Engineer: The binder covers a patch of strands and loops on a carbohydrate-binding domain-containing protein.

The target is: MEDVTVQDNKTYVCKQVQDDTGNSSLSAINWEAFEALELVETVTGIHPKERTEVRICWSRSHLHIRFRCSDSYAHSTFTKRDDPLYEQDVVEMFIDETGAGTRYMELEISPNNIVFDALVTHDGEAVTNLDLAWRFEGMTTSVERLDEDILMYFIHIPVENFKLPIEPGVSWRVNFYRIDEDEQGFREFQAWQPTGAINYHLPSKFGRLTFV

The starting binder, a helical 71-residue miniprotein, is: LPFTLEEIQKGILKPLSKAVDVAQRTGNIEKGTELYLVAQELLANDDPTDEETEDALERILELIEQAYADQ

In silico complex, binder last:
């Protein structure tokens, strides 16, 4: 039995890796060199039934993210980019570069490697616009089942997708999420920085990603 | 009790999850969060008393009914 206190100011230190500029090899990342952040249940901050770890690093050319998910059962039937992945099993990343809480990028990946991406406009109370035509250009994603119980998501985003250059000292407001459906049909909502409600569109609750 | 915890979980979790989705889509975040918390409480309790089980069932049925009434 565990009792986890919700905290409002989580920070991840995103370390730089060397970039093979002009080389398309993206598989050489030593993920074990980077700290893992862990997701918690988004309402109460307790430890979730299925563990989710995220590791992040950056280079001059890309932002690199890996989700490592404990996963005894995965359910996804979607087949088209920008299908409503949040209705089934999904991992997610929300990025607010400025921290203003008014405009942020939403990225979702399904267990069968279908992508949902959008640019979100938020007025402080609710989402007011969802631009589904917006896309992460040049992004690559892959999903691998490591063992029968582990599902790995790899995400590589070219830095040209961001309005401001990534440099040491830059800090973004971000959150990471997962929705996991078990065999009984119950959906567990996980977040890095808990949102306190079944609502992921709360930019005031985002944690902080600091580049070094 | 007439139902085991496993039977309750299997028989109501899908309608409960759907009711959470309906509440969220209609903008009722508080109801959706409350439904989710009731489901979590049910799943976390490995050995509920008969009273706890009946109270949880009554609560769940009320919330499901309310969520579908707003649809």

How do they meet?

Analyst: Binder helices 1 and 2 lie across the target's strand residues F186 to F189 and the loops around V43 and I198. All structures and outcomes here are computed predictions, untested by experiment.

Engineer: Each round alters the baseline, the best binder so far, and only improvements carry forward. Does D to Y at position 21, with L to N at 37, make the association less stable?

Analyst: Yes, predicted stability falls. Binder D21 forms a salt bridge with target R187, and binder L37 rests on target V43. The variant has no reliable pose; losing either the charge or the nonpolar contact could be responsible.

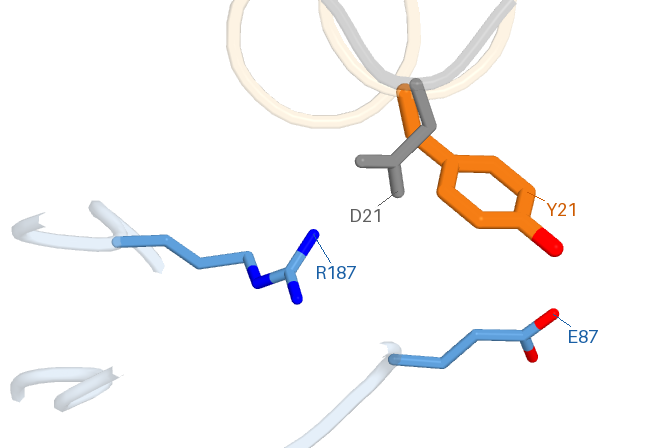
D to Y at position 21, overlaid on the baseline pose near target E87 and R187, with the old side chain gray, the new orange and target residues blue. Each close-up shows one of several predicted models, with close polar atoms joined by dashes; only those that persist from model to model count as bonds in the text.

Engineer: Consider I to V at position 29 and Q to R at 40. Do they raise, lower or preserve binding?

Analyst: They preserve predicted binding, so the baseline stays. Either residue at 29 touches target N199. Binder R40 keeps the contact with target F186 and adds a salt bridge to target E41, without evident benefit.

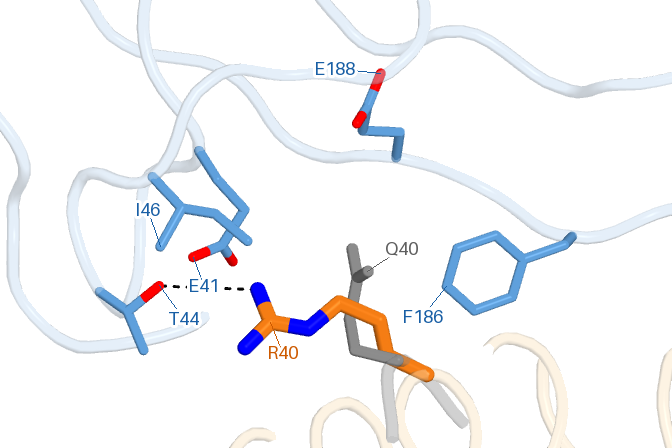
Q to R at position 40, beside target E41 and F186.

Engineer: Would K to N at position 10, with Y to R at 36, make a stronger or weaker candidate?

Analyst: Weaker, the prediction suggests, with no dependable placement. Binder K10 only grazes target Q184. Binder Y36, however, lies against target V43, F186, F189 and I198, and hydrogen-bonds to E41 and the F189 backbone, so its loss is the likelier cause.

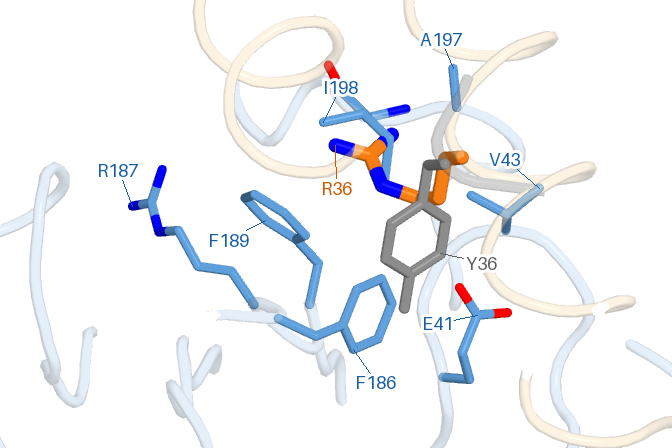
Y to R at position 36, overlaid near target E41, F186 and F189.

Engineer: Does G to F at position 32, with L to W at 37, destabilize the association?

Analyst: Yes, the modelled association is less stable and its geometry uncertain. In the baseline, G32 just reaches target I198 and L37 meets target V43. Large rings may crowd helix 2 against these loops.

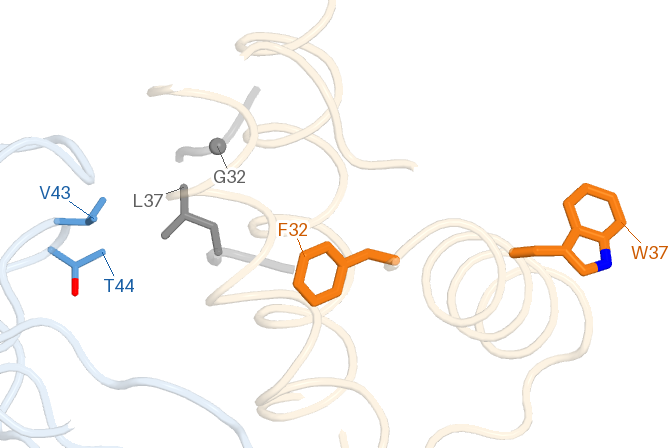
G to F at position 32 and L to W at 37, overlaid near target V43 and T44.

Engineer: Consider Y to E at position 36 alone. What happens to binding?

Analyst: Predicted binding drops, with no clear pose. Glutamate gives up the ring's packing and would bring negative charge toward target E41, probably a poor match for this largely nonpolar site.

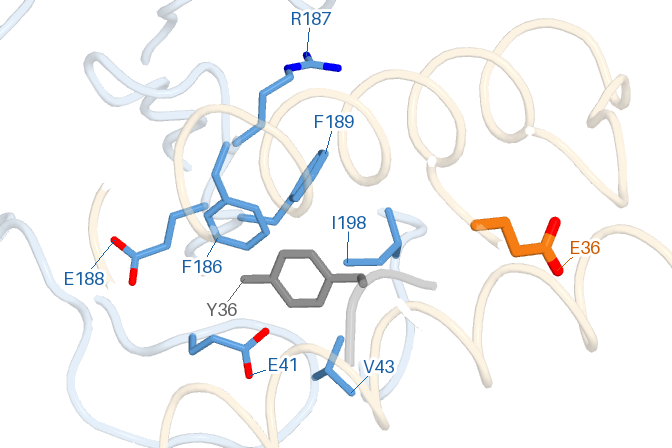
Y to E at position 36, overlaid near target E41, V43 and F189.

Engineer: Is the candidate stronger or weaker with Q to Y at position 40 and T to I at 53?

Analyst: Neither; it is predicted to be about equivalent and is not kept. Binder Q40 leans on target F186, while T53, in helix 3, has no lasting target contact. The variant's placement is uncertain, so contacts cannot explain the tie.

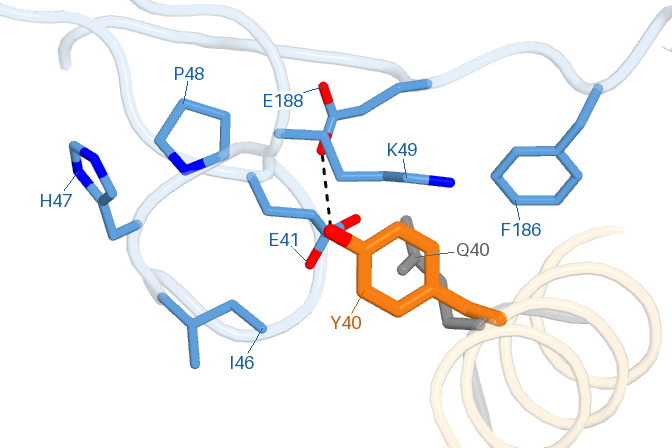
Q to Y at position 40, with target E41, F186 and E188.

Engineer: Does Y to G at position 36, with A to S at 39, make the complex less stable?

Analyst: Yes, computed stability declines, and the pose is unresolved. Glycine removes the tyrosine side chain and may loosen helix 2, while serine adds polarity where alanine meets target F186.

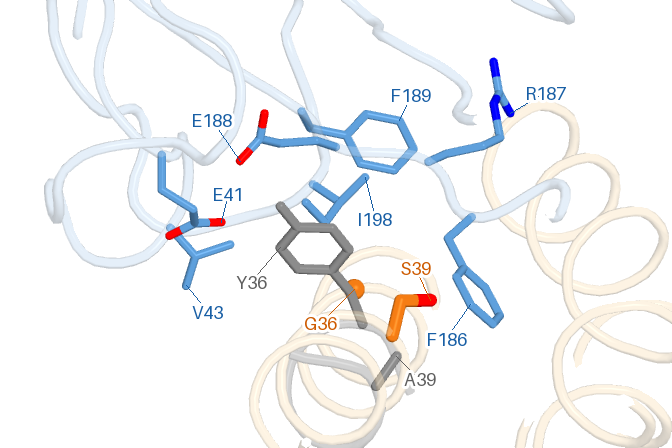
Y to G at position 36 and A to S at 39, with target F186 and F189.

Engineer: Take T to Y at position 33 and L to F at 37. Does binding rise, fall or hold?

Analyst: It is expected to fall. Binder T33 fits against target V43 and A197 and hydrogen-bonds to the I198 backbone; binder L37 shares V43. The rings may be too bulky here, though no trustworthy pose confirms that.

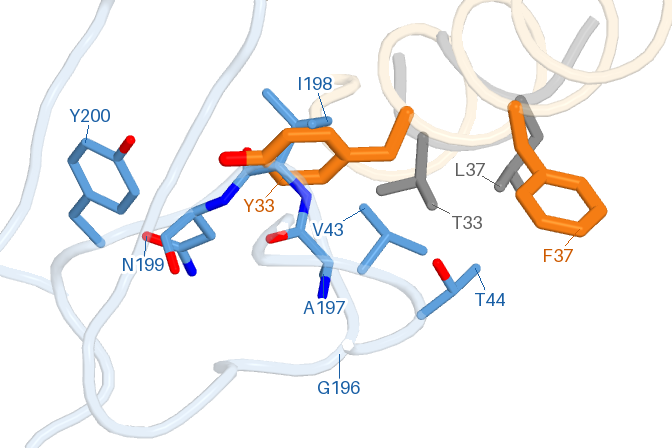
T to Y at position 33 and L to F at 37, overlaid near target V43, A197 and I198.

Engineer: Would L to V at position 16, with Q to L at 40, be stronger or weaker?

Analyst: Much stronger, by prediction, and this becomes the baseline. Binder L40 packs against target E41 as well as F186, and binder S17 gains packing and a hydrogen bond to the backbone at target R187. Leucine plausibly suits the phenyl ring better than polar glutamine does. Neither residue at 16 steadily touches the target, but that replacement could contribute indirectly.

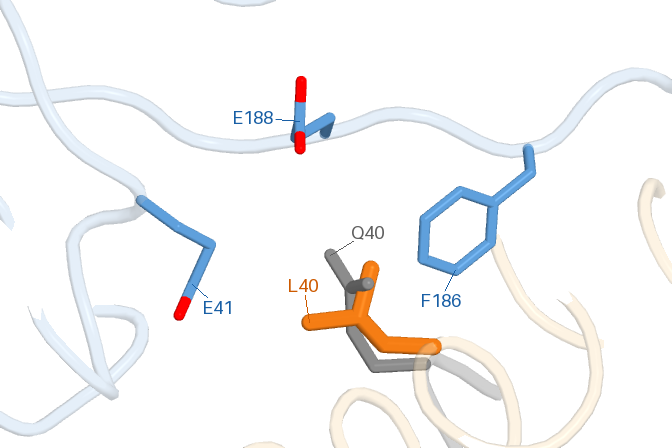
Q to L at position 40, beside target E41, F186 and E188.

Engineer: Does Y to I at position 36 make the association less stable?

Analyst: Yes, far less stable in the prediction, with no settled pose. Isoleucine is nonpolar but lacks tyrosine's reach and the hydroxyl for bonding to target E41 and F189. Hydrophobicity alone appears insufficient.

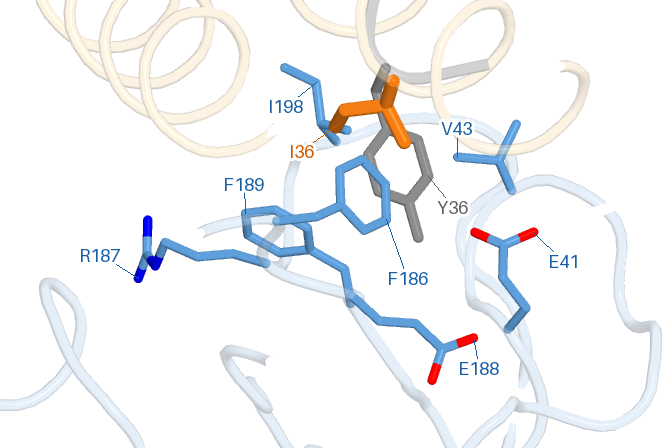
Y to I at position 36, overlaid near target E41, F189 and I198.

Engineer: Consider L to F at position 13 and S to I at 17. Do they raise, lower or preserve binding?

Analyst: They sharply lower predicted binding, leaving the placement unclear. In helix 1, L13 contacts target Q184 and F186, and S17 hydrogen-bonds to the backbone of target G185 and R187. Isoleucine's side chain cannot make those bonds, and either larger residue might crowd the strand.

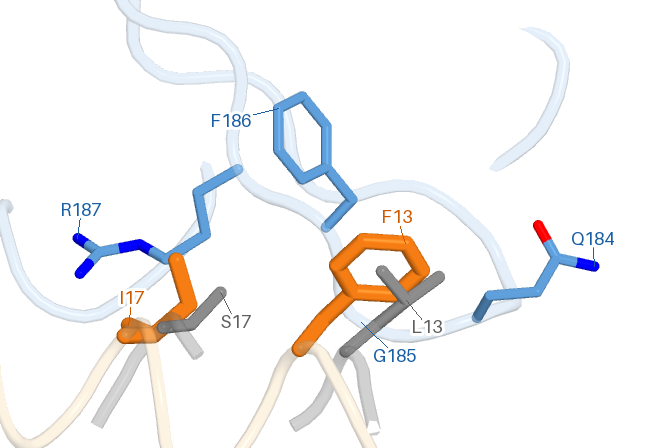
L to F at position 13 and S to I at 17, with target Q184 through R187.

Engineer: Would A to R at position 39 give a stronger or weaker candidate?

Analyst: Far weaker, as modelled, with no convincing pose. The small alanine sits against target F186, probably leaving no room for a long, charged side chain.

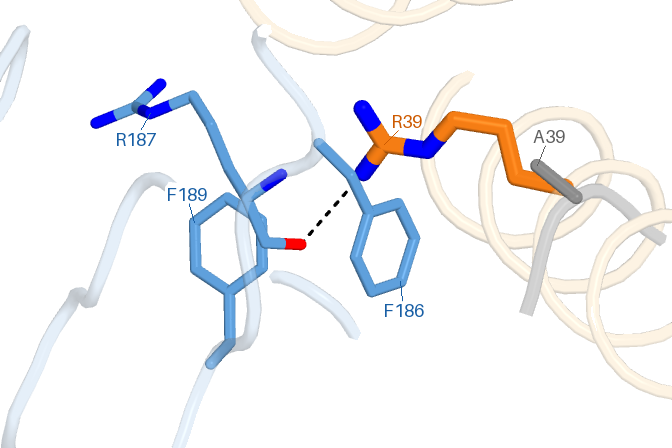
A to R at position 39, with target F186, R187 and F189.

Engineer: Does L to S at position 37, with L to G at 40, reduce stability?

Analyst: Yes, predicted stability falls steeply. The leucines cover target V43, E41 and F186, whereas their replacements merely brush V43 and F186. Binder S17 also loses its hold on target R187, suggesting that helix 2 packing helps seat helix 1.

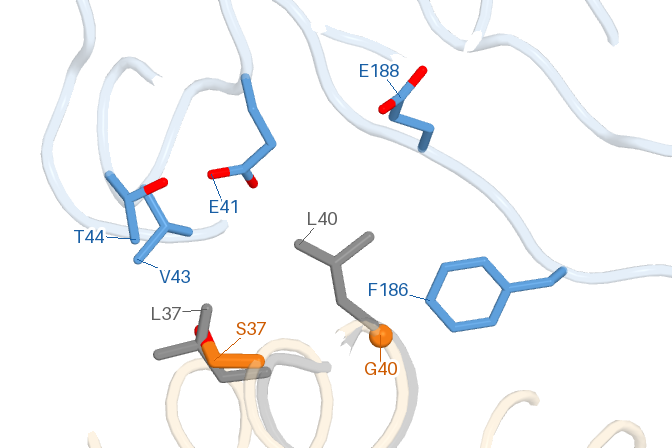
L to S at position 37 and L to G at 40, with target E41, V43 and F186.

Engineer: Consider L to R at position 13. Does binding rise, fall or hold?

Analyst: Predicted binding rises, and R13 joins the baseline. Arginine retains leucine's contacts with target Q184 and F186 and adds a salt bridge to target D182. Its long stem seems to supply the packing while its tip reaches the acid.

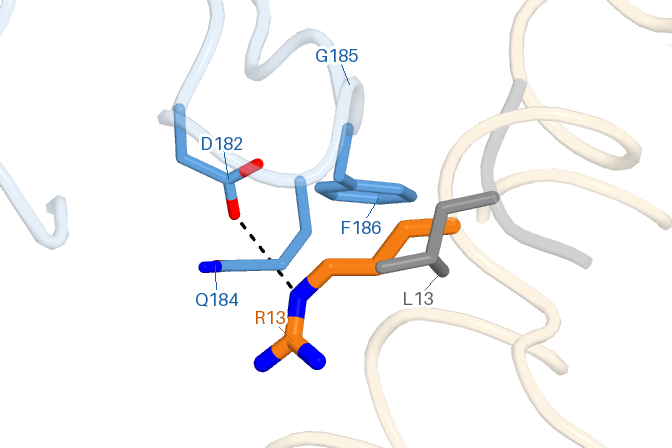
L to R at position 13, beside target D182, Q184 and F186.

Engineer: Would R to Y at position 13, with L to M at 40, be stronger or weaker?

Analyst: Much weaker, according to the prediction, and not reliably placed. Tyrosine cannot keep the salt bridge to target D182, and flexible methionine may fit target E41 and F186 less well than leucine. Their effects cannot be separated.

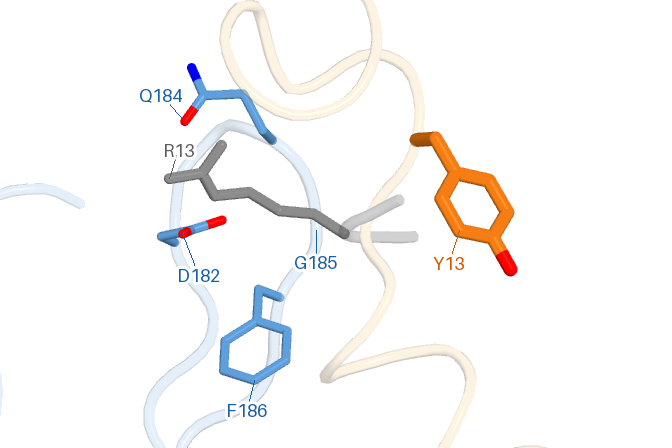
R to Y at position 13, overlaid near target D182, Q184 and F186.

Engineer: Does K to R at position 14, with R to W at 25, make the association less stable?

Analyst: No, computed stability is about the same, and the baseline stands. Binder K14 skims target Q184 and G185; R14 presses on G185 and forms a salt bridge with target E181. Binder K10 gains packing on target Q184, while position 25 loses a faint contact with target E87. The added contacts bring no clear net gain.

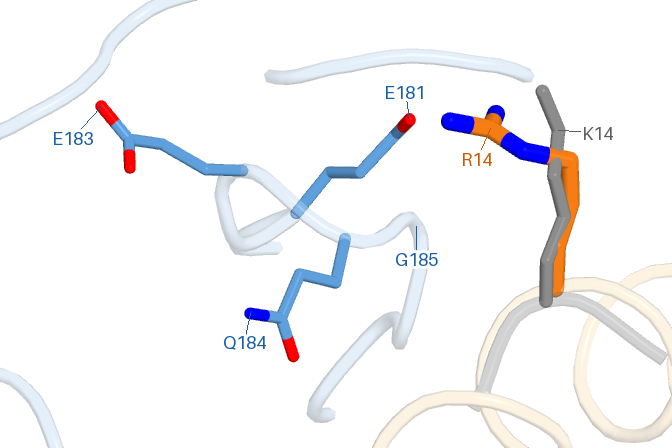
K to R at position 14, beside target E181, Q184 and G185.

Engineer: Consider D to E at position 21 and A to I at 67. Do they raise, lower or preserve binding?

Analyst: They raise predicted binding, and both are kept. The contacts do not readily explain why. Binder D21 by now hardly reaches target R187, and E21 lies near the like-charged target E87. Position 67, in helix 3, has no steady target contact before or after, though binder K14 gains packing on target G185.

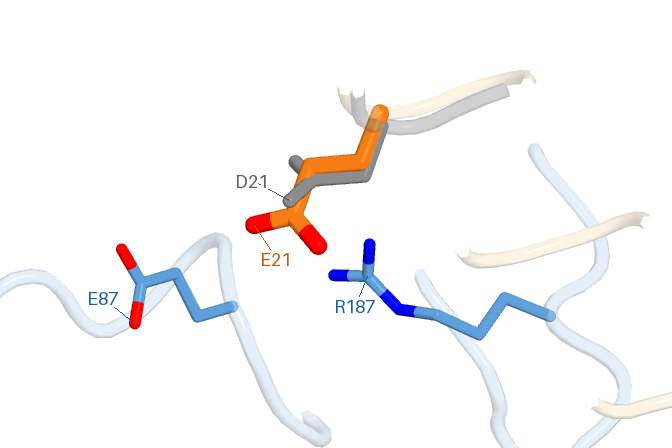
D to E at position 21, with target E87 and R187.

Engineer: Which design is best overall?

Analyst: The one carrying R13, V16, E21, L40 and I67. It has a confidently modelled interface and is predicted to bind far better than the start.

Its sequence is: LPFTLEEIQKGIRKPVSKAVEVAQRTGNIEKGTELYLVALELLANDDPTDEETEDALERILELIEQIYADQ

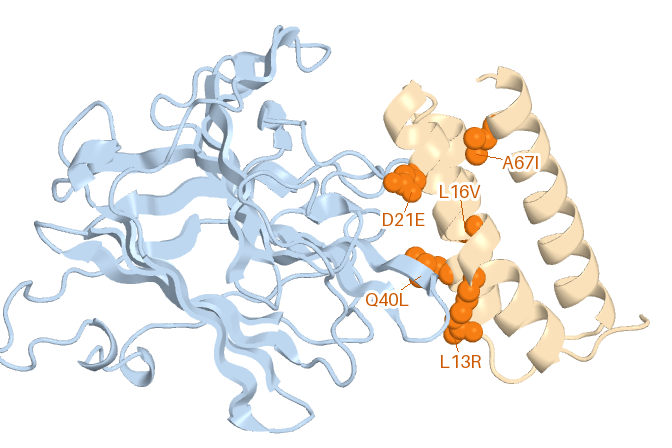
The final complex, with the target pale blue, the binder pale orange and side chains that differ from the start as orange spheres.

Engineer: What does this target want from a binder?

Analyst: On helix 2, the predictions favor tyrosine at 36, combining ring packing with hydrogen bonds to target E41 and F189. Around it, binder A39, L40 and L43 give target F186 a nonpolar cover, while binder T33 and L37 meet target V43. On helix 1, they favor arginine at 13 for target D182 and a small hydrogen-bonding serine at 17 for the strand backbone.

They argue against replacing binder Y36 or putting a long, charged residue at 39. Less certainly, because those replacements come in pairs, they disfavor rings at 13, 32, 33 and 37, and trimming the leucines at 37 and 40. Extra salt bridges do not reliably improve predicted binding; the one that accompanies a clear gain also preserves the packing beneath it.